User: The target is a cadherin domain of human Protocadherin-16: PLNLLSTSVAENQPPGTLVTTLHAIDGDAGAFGRLRYSLLEAGPGPEGREAFALNSSTGELRARVPFDYEHTESFRLLVGAADAGNLSASVTVSVLVTGEDEYDPVF
The starting antibody Fv is: VH: EVQLVQSGAEVKKPGESLKISCKGSGYTFPYFYIGWVRQMPGKGLEWMGMISMSSLEKYYSEKFKVQVTISADKSISTAYLQWSSLKASDTAMYYCARVEPLLGYAFDYWGQGTLVTVSS VL: DIVMTQTPLSLSVTPGQPASISCRSSQSLYLYGGSTNLHWYLQKPGQSPQLLIYEVSIRASGVPDRFSGSGSGTDFTLKISRVEAEDVGVYYCMQNTYSPYTFGQGTKVEIK

Predicted complex (target, then binder):
């Protein structure tokens, strides 16, 4: 099964910007509302974990801070989905920070 | 059953070093942290920091970052809290706790505590 | 740092009566559509703390349903519908939505 999801977010987006929405399939008939999503690990470094918010019910992954492409080009997150506290699935999410060309030439 | 067993009480003098331990057992899921919490005599709880038992990444409260070192040995499921030079103000009860991401990073199991007494 | 303020700091309760403990954060714990990582612990006399409620309102395993949590934003409440002798101790709220993780100062619950 796939263990990696790739997504991207532009640098300098405001806190709260949606990065992606994670979707886990419970083996029972479409029990999405029973799964809880958790951010199990995030990197690189301590700032990786503090850069994201994950909604445990909806799977929405949002930025907590504006990203800086020159400082960190990508993040790797391990997200788990659990049923009644028992882990049912996990996925690694690779978040690429895309650069914005913020300079304008001065003539 | 998850258990966290801490090393025994310590009586020390100012300037001495100390390393206390927290050994976990009964885990069935490897993605958790061990957090350290200080309780000074007659006072409340203070989070000192935590360490991922999966990645060994460390997280410190700014208040404690230069006062202690948090470390772990994954092969024996043990986390450590260490002082290079104790002060009398380090006298306190020190708890370890499991930090469980599946429960919103709540501290779901706690060690019995290690009493550290530093006196001249 | 987020300051967590509990009221009251001490509460003396007749067995069987309800108790209510307030916890207020110095800033909103709302996290952009995410879960609110606000938890409650009980430290019984001479014991380590134990988890009661996690994520505002979810009871930990083995916790009786007389304990309930509620709240949002900056204001959170732990209620005990009928206090029993085994419920004595110091109750702490804790947030770990923002680093550093911070506890309230504690509410001592005693039996009259």
């Amino acid at each position: 099964p796939l263990n990696l999801l790739s997504t991207s977010v532009a640098e300098n987006q405001p806190p709260g910007t949606l990065v992606t929405t994670l979707h886990a399939i419970d083996g029972d008939a479409g029990a999405f509302g029973r799964l809880r999503y958790s951010l199990l690990e995030a990197g690189p470094g301590p700032e990786g974990r503090e850069a994201f918010a994950l909604n445990s019910s909806t799977g929405e992954l949002r930025a907590r801070v504006p990203f800086d492409y020159e400082h960190t080009e990508s993040f790797r997150l391990l997200v788990g989905a659990a049923d009644a506290g028992n882990l049912s699935a996990s996925v690694t999410v690779s978040v690429l920070v895309t650069g914005e060309d913020e300079y304008d030439p001065v003539f | 059953e998850v258990q966290l067993v801490q090393s025994g009480a310590e009586v020390k003098k100012p300037g001495e070093s100390l390393k206390i331990s927290c050994k976990g057992s009964g885990y069935t899921f490897p993605y958790f942290y061990i957090g350290w919490v200080r309780q000074m005599p007659g006072k409340g709880l203070e989070w000192m920091g935590m360490i991922s038992m999966s990645s060994l990444e460390k997280y410190y409260s700014e208040k404690f970052k230069v006062q202690v070192t948090i470390s772990a040995d994954k092969s024996i499921s043990t986390a450590y809290l260490q002082w290079s030079s104790l002060k009398a103000s380090d006298t306190a009860m020190y708890y370890c706790a499991r930090v469980e991401p599946l429960l919103g990073y709540a501290f779901d199991y706690w060690g019995q505590g290690t009493l550290v007494t530093v006196s001249s | 740092d987020i300051v967590m303020t509990q009221t009251p700091l001490s509460l003396s309760v007749t067995p069987g009566q309800p108790a209510s403990i307030s916890c207020r954060s110095s800033q909103s714990l709302y996290l952009y559509g995410g879960s609110t990582n606000l938890h409650w612990y009980l430290q019984k006399p001479g014991q380590s703390p134990q988890l009661l409620i996690y994520e505002v309102s979810i009871r930990a395993s083995g916790v009786p349903d007389r304990f309930s949590g509620s709240g949002s934003g900056t204001d959170f409440t732990l209620k005990i519908s009928r206090v029993e002798a085994e419920d004595v101790g110091v109750y702490y709220c804790m947030q770990n939505t923002y680093s550093p993780y911070t506890f309230g100062q504690g509410t001592k619950v005693e039996i009259k």

Model: All structures and binding effects here are computed predictions, not experimental measurements.

User: Numbering each chain sequentially, VL Gly34 grazes target Leu54 and Asn55, and VL Ala60 has no stable contact. Would Gly34 to Ala with Ala60 to Phe leave binding unaffected?

Model: Yes, predicted binding is essentially unaffected, so the parent stays. Ala34 brushes target Ala53, Leu54 and Asn55, while Phe60 finds no steady partner.

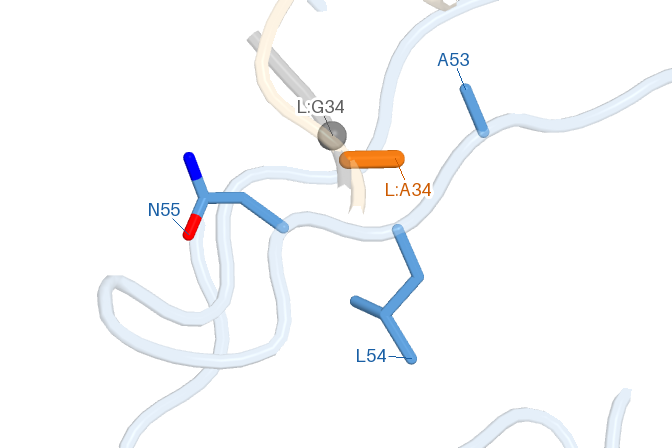
VL Gly34 to Ala, old residue gray and new orange, with target Ala53, Leu54 and Asn55 in blue. These views use one predicted model apiece and draw its polar contacts as dashes; the description keeps to bonds found in a majority of the models.

User: VL Tyr32 rests on target Pro15 and Gly16, and VL Glu55 salt-bridges target Arg36. How do Tyr32 to Val and Glu55 to Trp affect the bound state?

Model: The modelled complex is greatly destabilised, and the mutant is dropped. No reliable pose emerges, so blaming the lost ring or charge pair is only inference.

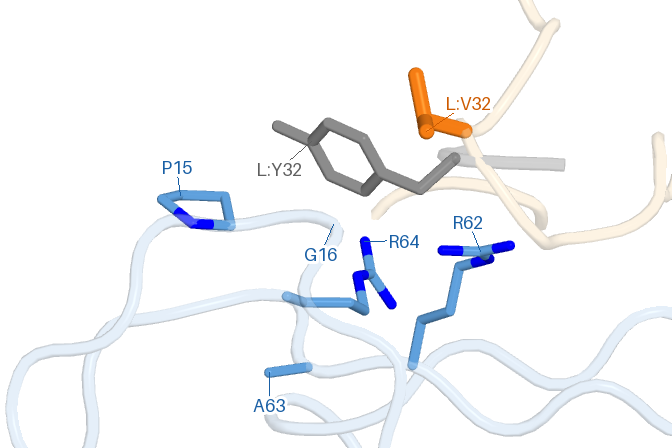
VL Tyr32 to Val, near target Pro15, Gly16 and Arg64.

User: Does VL Gly34 to Ala alone, beside target Leu54 and Asn55, make the association less stable?

Model: No, it is predicted to become more stable, and this mutant becomes the parent. Ala34 packs against target Ala53 and Leu54, its methyl probably filling a small gap. The contacts don't explain why adding Phe60 masks the gain.

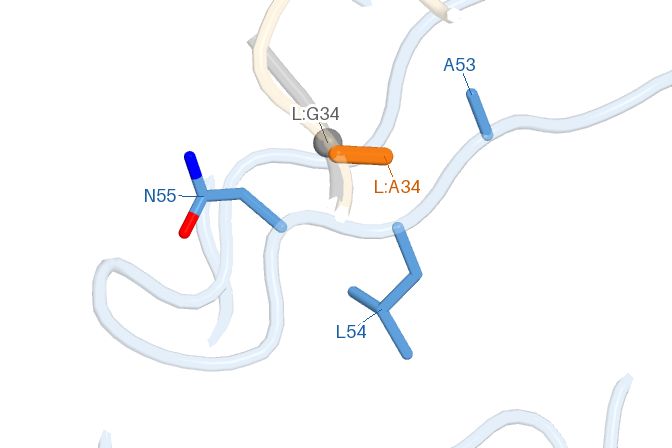
VL Gly34 to Ala, beside target Ala53, Leu54 and Asn55.

User: VH Tyr31 lies against target Leu40, Leu78 and Leu87, and VH Glu57 hydrogen-bonds to target Gly45. True or false: Tyr31 to Phe with Glu57 to Phe changes binding very little.

Model: True, as computed, and neither is kept. Phe31 holds the same leucines, suggesting the ring matters more than the hydroxyl. Phe57 rests on target Gly45 and Pro46.

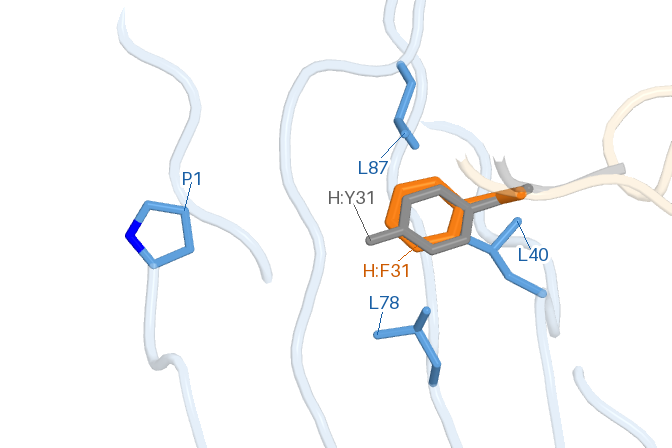
VH Tyr31 to Phe, with target Leu40, Leu78 and Leu87.

User: The backbones of VL Gly33 and Thr97 hydrogen-bond to target Asn55 and Arg64, respectively. Would Gly33 to Asn with Thr97 to Tyr leave binding unaffected?

Model: No, predicted binding drops sharply, and the parent stands. The pose is too uncertain to read, though either larger side chain might displace a loop whose backbone grips the target.

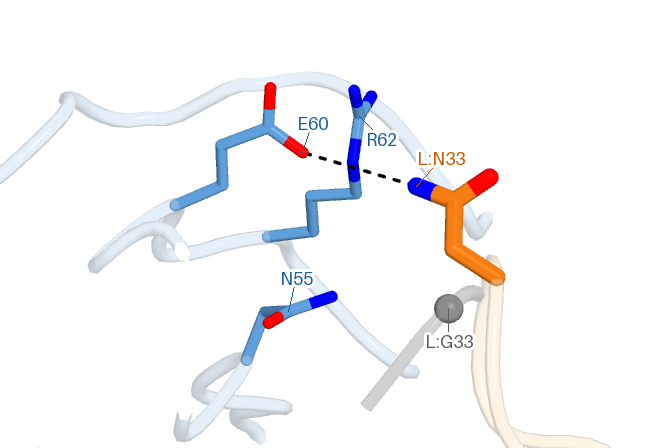
VL Gly33 to Asn, near target Asn55, Glu60 and Arg62.

User: VL Ser35 hydrogen-bonds to target Ser56, and the VL Ser99 backbone to target Glu50. How would you characterise Ser35 to Asp with Ser99 to Arg?

Model: The modelled bound state is stabilised, and both enter the parent. Asp35 salt-bridges target Arg36 and bonds to Ser56's backbone and side chain, while Arg99 salt-bridges Glu50. Complementary charge probably helps, though this mutant cannot apportion the credit.

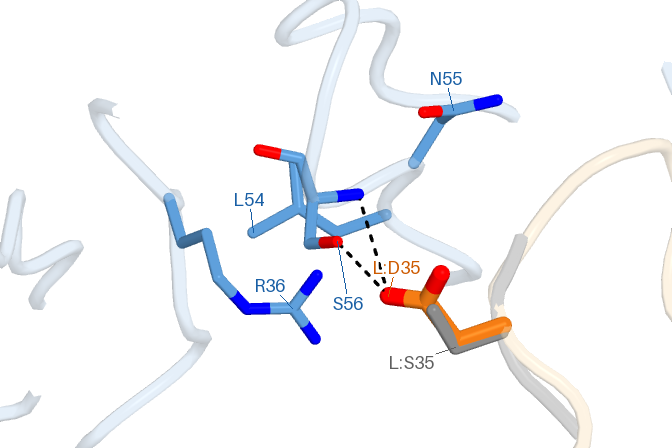
VL Ser35 to Asp, with target Arg36 and Ser56.

User: VH Ile34 has no lasting target contact. Does Ile34 to Asp weaken the association?

Model: No, computed stability is about the same, and the mutation is left out. Asp34 doesn't engage the target either, which may explain the indifference.

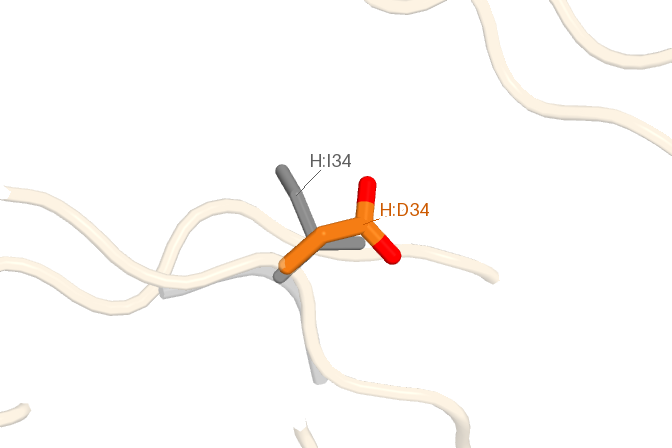
VH Ile34 to Asp, with no target residue close enough to draw.

User: VH Leu102 skims target Ser38, Leu40, Ala82 and Gly85, while VL Tyr32 covers target Pro15 and Gly16. True or false: Leu102 to Asn with Tyr32 to Ile changes little.

Model: True by prediction, so the parent stays. Asn102's backbone bonds to target Arg36, Ile32 retains only Gly16, and VL Asp35 loses its salt bridge. Gains and losses may cancel.

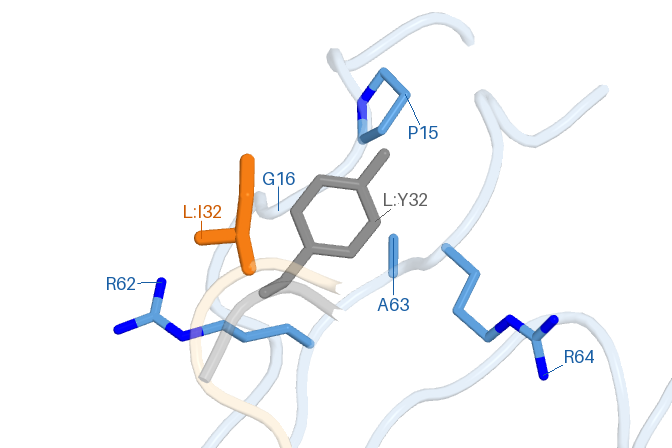
VL Tyr32 to Ile, near target Pro15, Gly16 and Arg64.

User: VL Asp35 engages target Arg36 and Ser56. Would reverting Asp35 to Ser leave binding unaffected?

Model: No, binding is expected to drop, so Asp35 remains. Serine still bonds to Ser56 but loses the bond to its backbone and the Arg36 salt bridge, suggesting the carboxylate contributes in its own right.

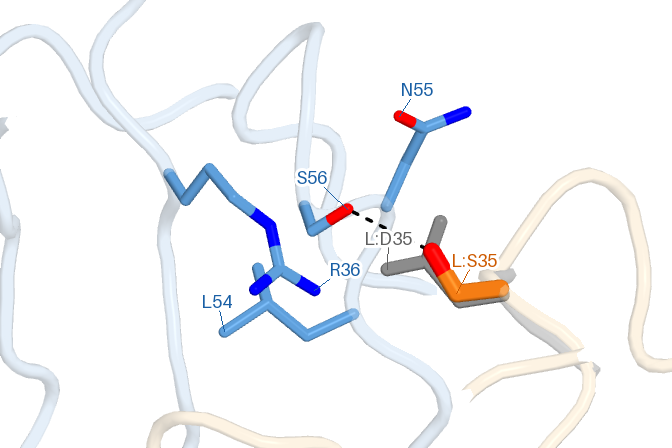
VL Asp35 to Ser, with target Arg36 and Ser56.

User: VH Ser55 hydrogen-bonds to target Glu41, and VH Glu57 lies against target Gly45 and Pro46. What do Ser55 to Tyr and Glu57 to Arg do to the bound state?

Model: Its predicted stability is essentially unaltered, and the pair is not adopted. Arg57 bonds to the Gly45 and Pro46 backbones and touches target Gly48. Tyr55 merely leans on Glu41, and VH Ser54 also loses its bond there, possibly offsetting those gains.

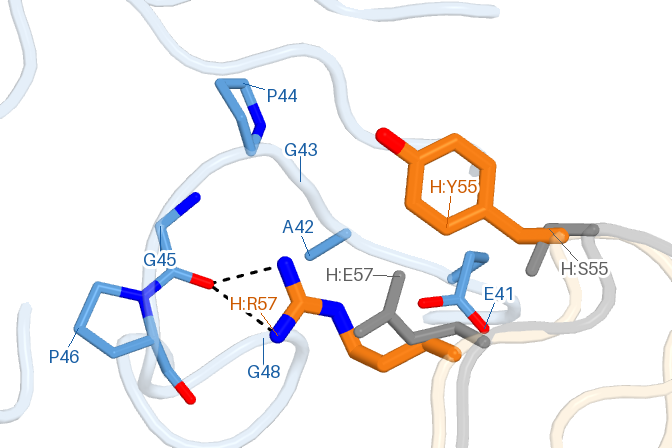
VH Glu57 to Arg and Ser55 to Tyr, with target Glu41, Gly45, Pro46 and Gly48.

User: VL Glu55 salt-bridges target Arg36, and VL Arg99 pairs with target Glu50. Does Glu55 to Tyr with Arg99 to Glu make the association less stable?

Model: Yes, far less stable in the model, so both are discarded. Tyr55 hardly reaches Arg36. Glu99 salt-bridges target Arg49 but sits against Glu50. Losing the original pairs and bringing like charges together could both contribute.

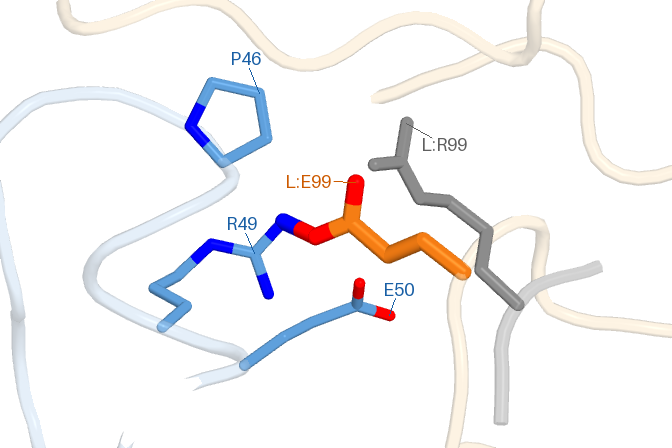
VL Arg99 to Glu, with target Pro46, Arg49 and Glu50.

User: True or false: VH Glu57 to Arg alone, where glutamate rests on target Gly45 and Pro46, changes binding very little.

Model: False; predicted binding improves, giving a new parent. Arg57 bonds to the Gly45 backbone, and VH Tyr59 gains contacts with target Gly48, Arg49 and Glu50. Positive charge plausibly suits this glutamate-rich stretch, and Tyr55 apparently cancels the benefit in the double mutant.

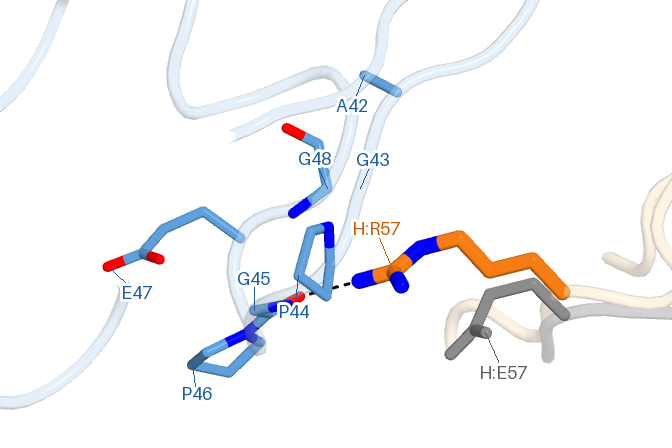
VH Glu57 to Arg, along target Ala42 through Gly48.

User: VL Tyr32 touches target Pro15, Gly16 and Arg64, and the VL Asn96 backbone bonds to target Arg49. Would Tyr32 to Trp with Asn96 to Asp leave binding unaffected?

Model: Yes, essentially, by prediction; the parent stays. Trp32 also reaches target Arg62 and Asp96 adds a salt bridge to Arg49, but packing lost at target Leu54 and Leu87 may balance these.

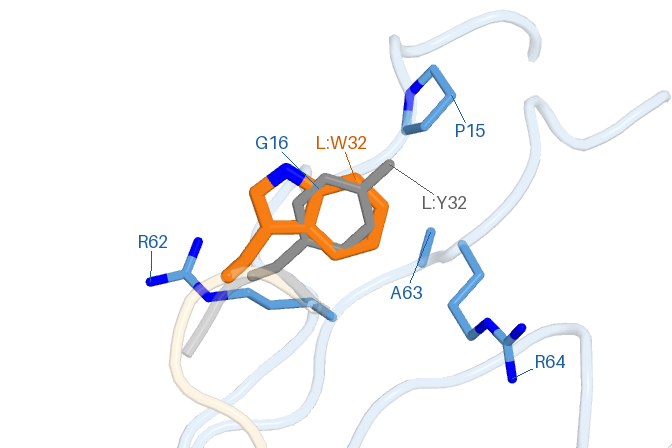
VL Tyr32 to Trp, with target Pro15, Gly16, Arg62 and Arg64.

User: VH Leu102 now meets target Leu87, and VL Asn37 grazes target Arg49. How do Leu102 to Arg and Asn37 to Glu affect the bound state?

Model: Its computed stability hardly moves, and neither is kept. Glu37 salt-bridges Arg49, while Arg102 only brushes target Ser38, Leu40 and Ser88. Lost packing around Leu87 may offset the new charge pair.

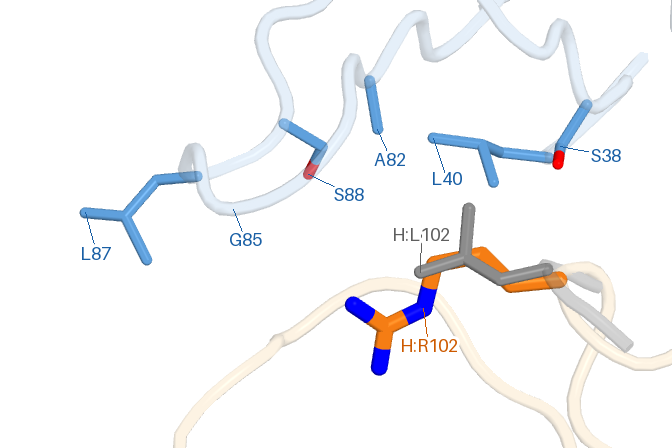
VH Leu102 to Arg, near target Ser38, Leu40, Leu87 and Ser88.

User: VH Ser52 hydrogen-bonds to target Glu41, and VL Ala34 nestles against target Ala53 and Leu54. Does Ser52 to Lys with Ala34 to Val weaken the association?

Model: Yes, the predicted loss is large, and the parent stands. Lys52 bonds to the target Leu40 backbone instead, and Val34 only grazes target Asn55. Either position may lack room for a larger side chain.

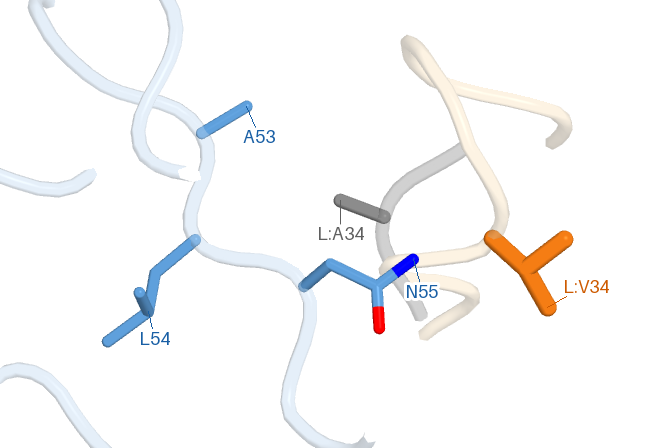
VL Ala34 to Val, beside target Ala53, Leu54 and Asn55.

User: Which design is best overall, and what does this target want?

Model: The best carries VL Gly34 to Ala, Ser35 to Asp and Ser99 to Arg, plus VH Glu57 to Arg. It has a confidently modelled interface and is predicted to bind far better than the start.

Its sequence is: VH: EVQLVQSGAEVKKPGESLKISCKGSGYTFPYFYIGWVRQMPGKGLEWMGMISMSSLRKYYSEKFKVQVTISADKSISTAYLQWSSLKASDTAMYYCARVEPLLGYAFDYWGQGTLVTVSS VL: DIVMTQTPLSLSVTPGQPASISCRSSQSLYLYGADTNLHWYLQKPGQSPQLLIYEVSIRASGVPDRFSGSGSGTDFTLKISRVEAEDVGVYYCMQNTYRPYTFGQGTKVEIK

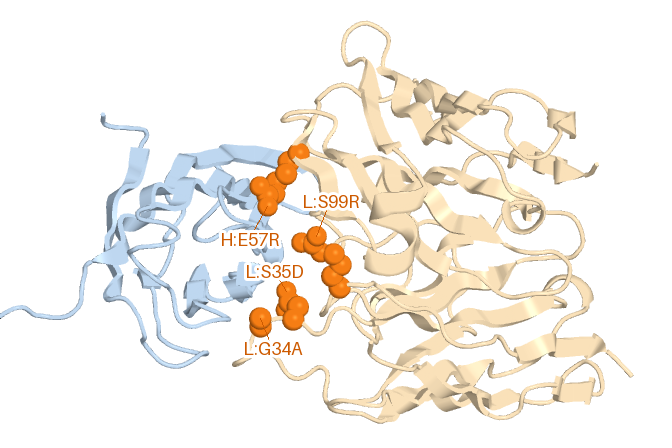
The final complex, target pale blue and binder pale orange, with side chains changed from the start as orange spheres.

The predictions favor hydrophobic side chains at VH Phe29, Tyr31, Pro101 and Leu102 over the target patch of Leu40, Leu78 and Leu87, and small hydrogen-bond donors, VH Ser52, Ser54 and Ser55, around target Glu41. VL Ala34 supplies a methyl against target Ala53 and Leu54, while VL position 32 appears to accept several bulky side chains.

They also favor matched charges: VH Arg57 and VL Arg99 along the target stretch from Gly45 to Glu50, VL Glu55 at target Arg36, and VL Asp35 nearby, which in the final model holds target Ser56 without the Arg36 salt bridge.

Mutants adding acids near target Arg49 show no predicted gain. The models caution against replacing VL Glu55 with an aromatic, reversing the charge of VL Arg99, or enlarging VH Ser52 or VL Gly33, Ala34 or Thr97, though each warning comes from paired mutations whose individual effects remain unresolved.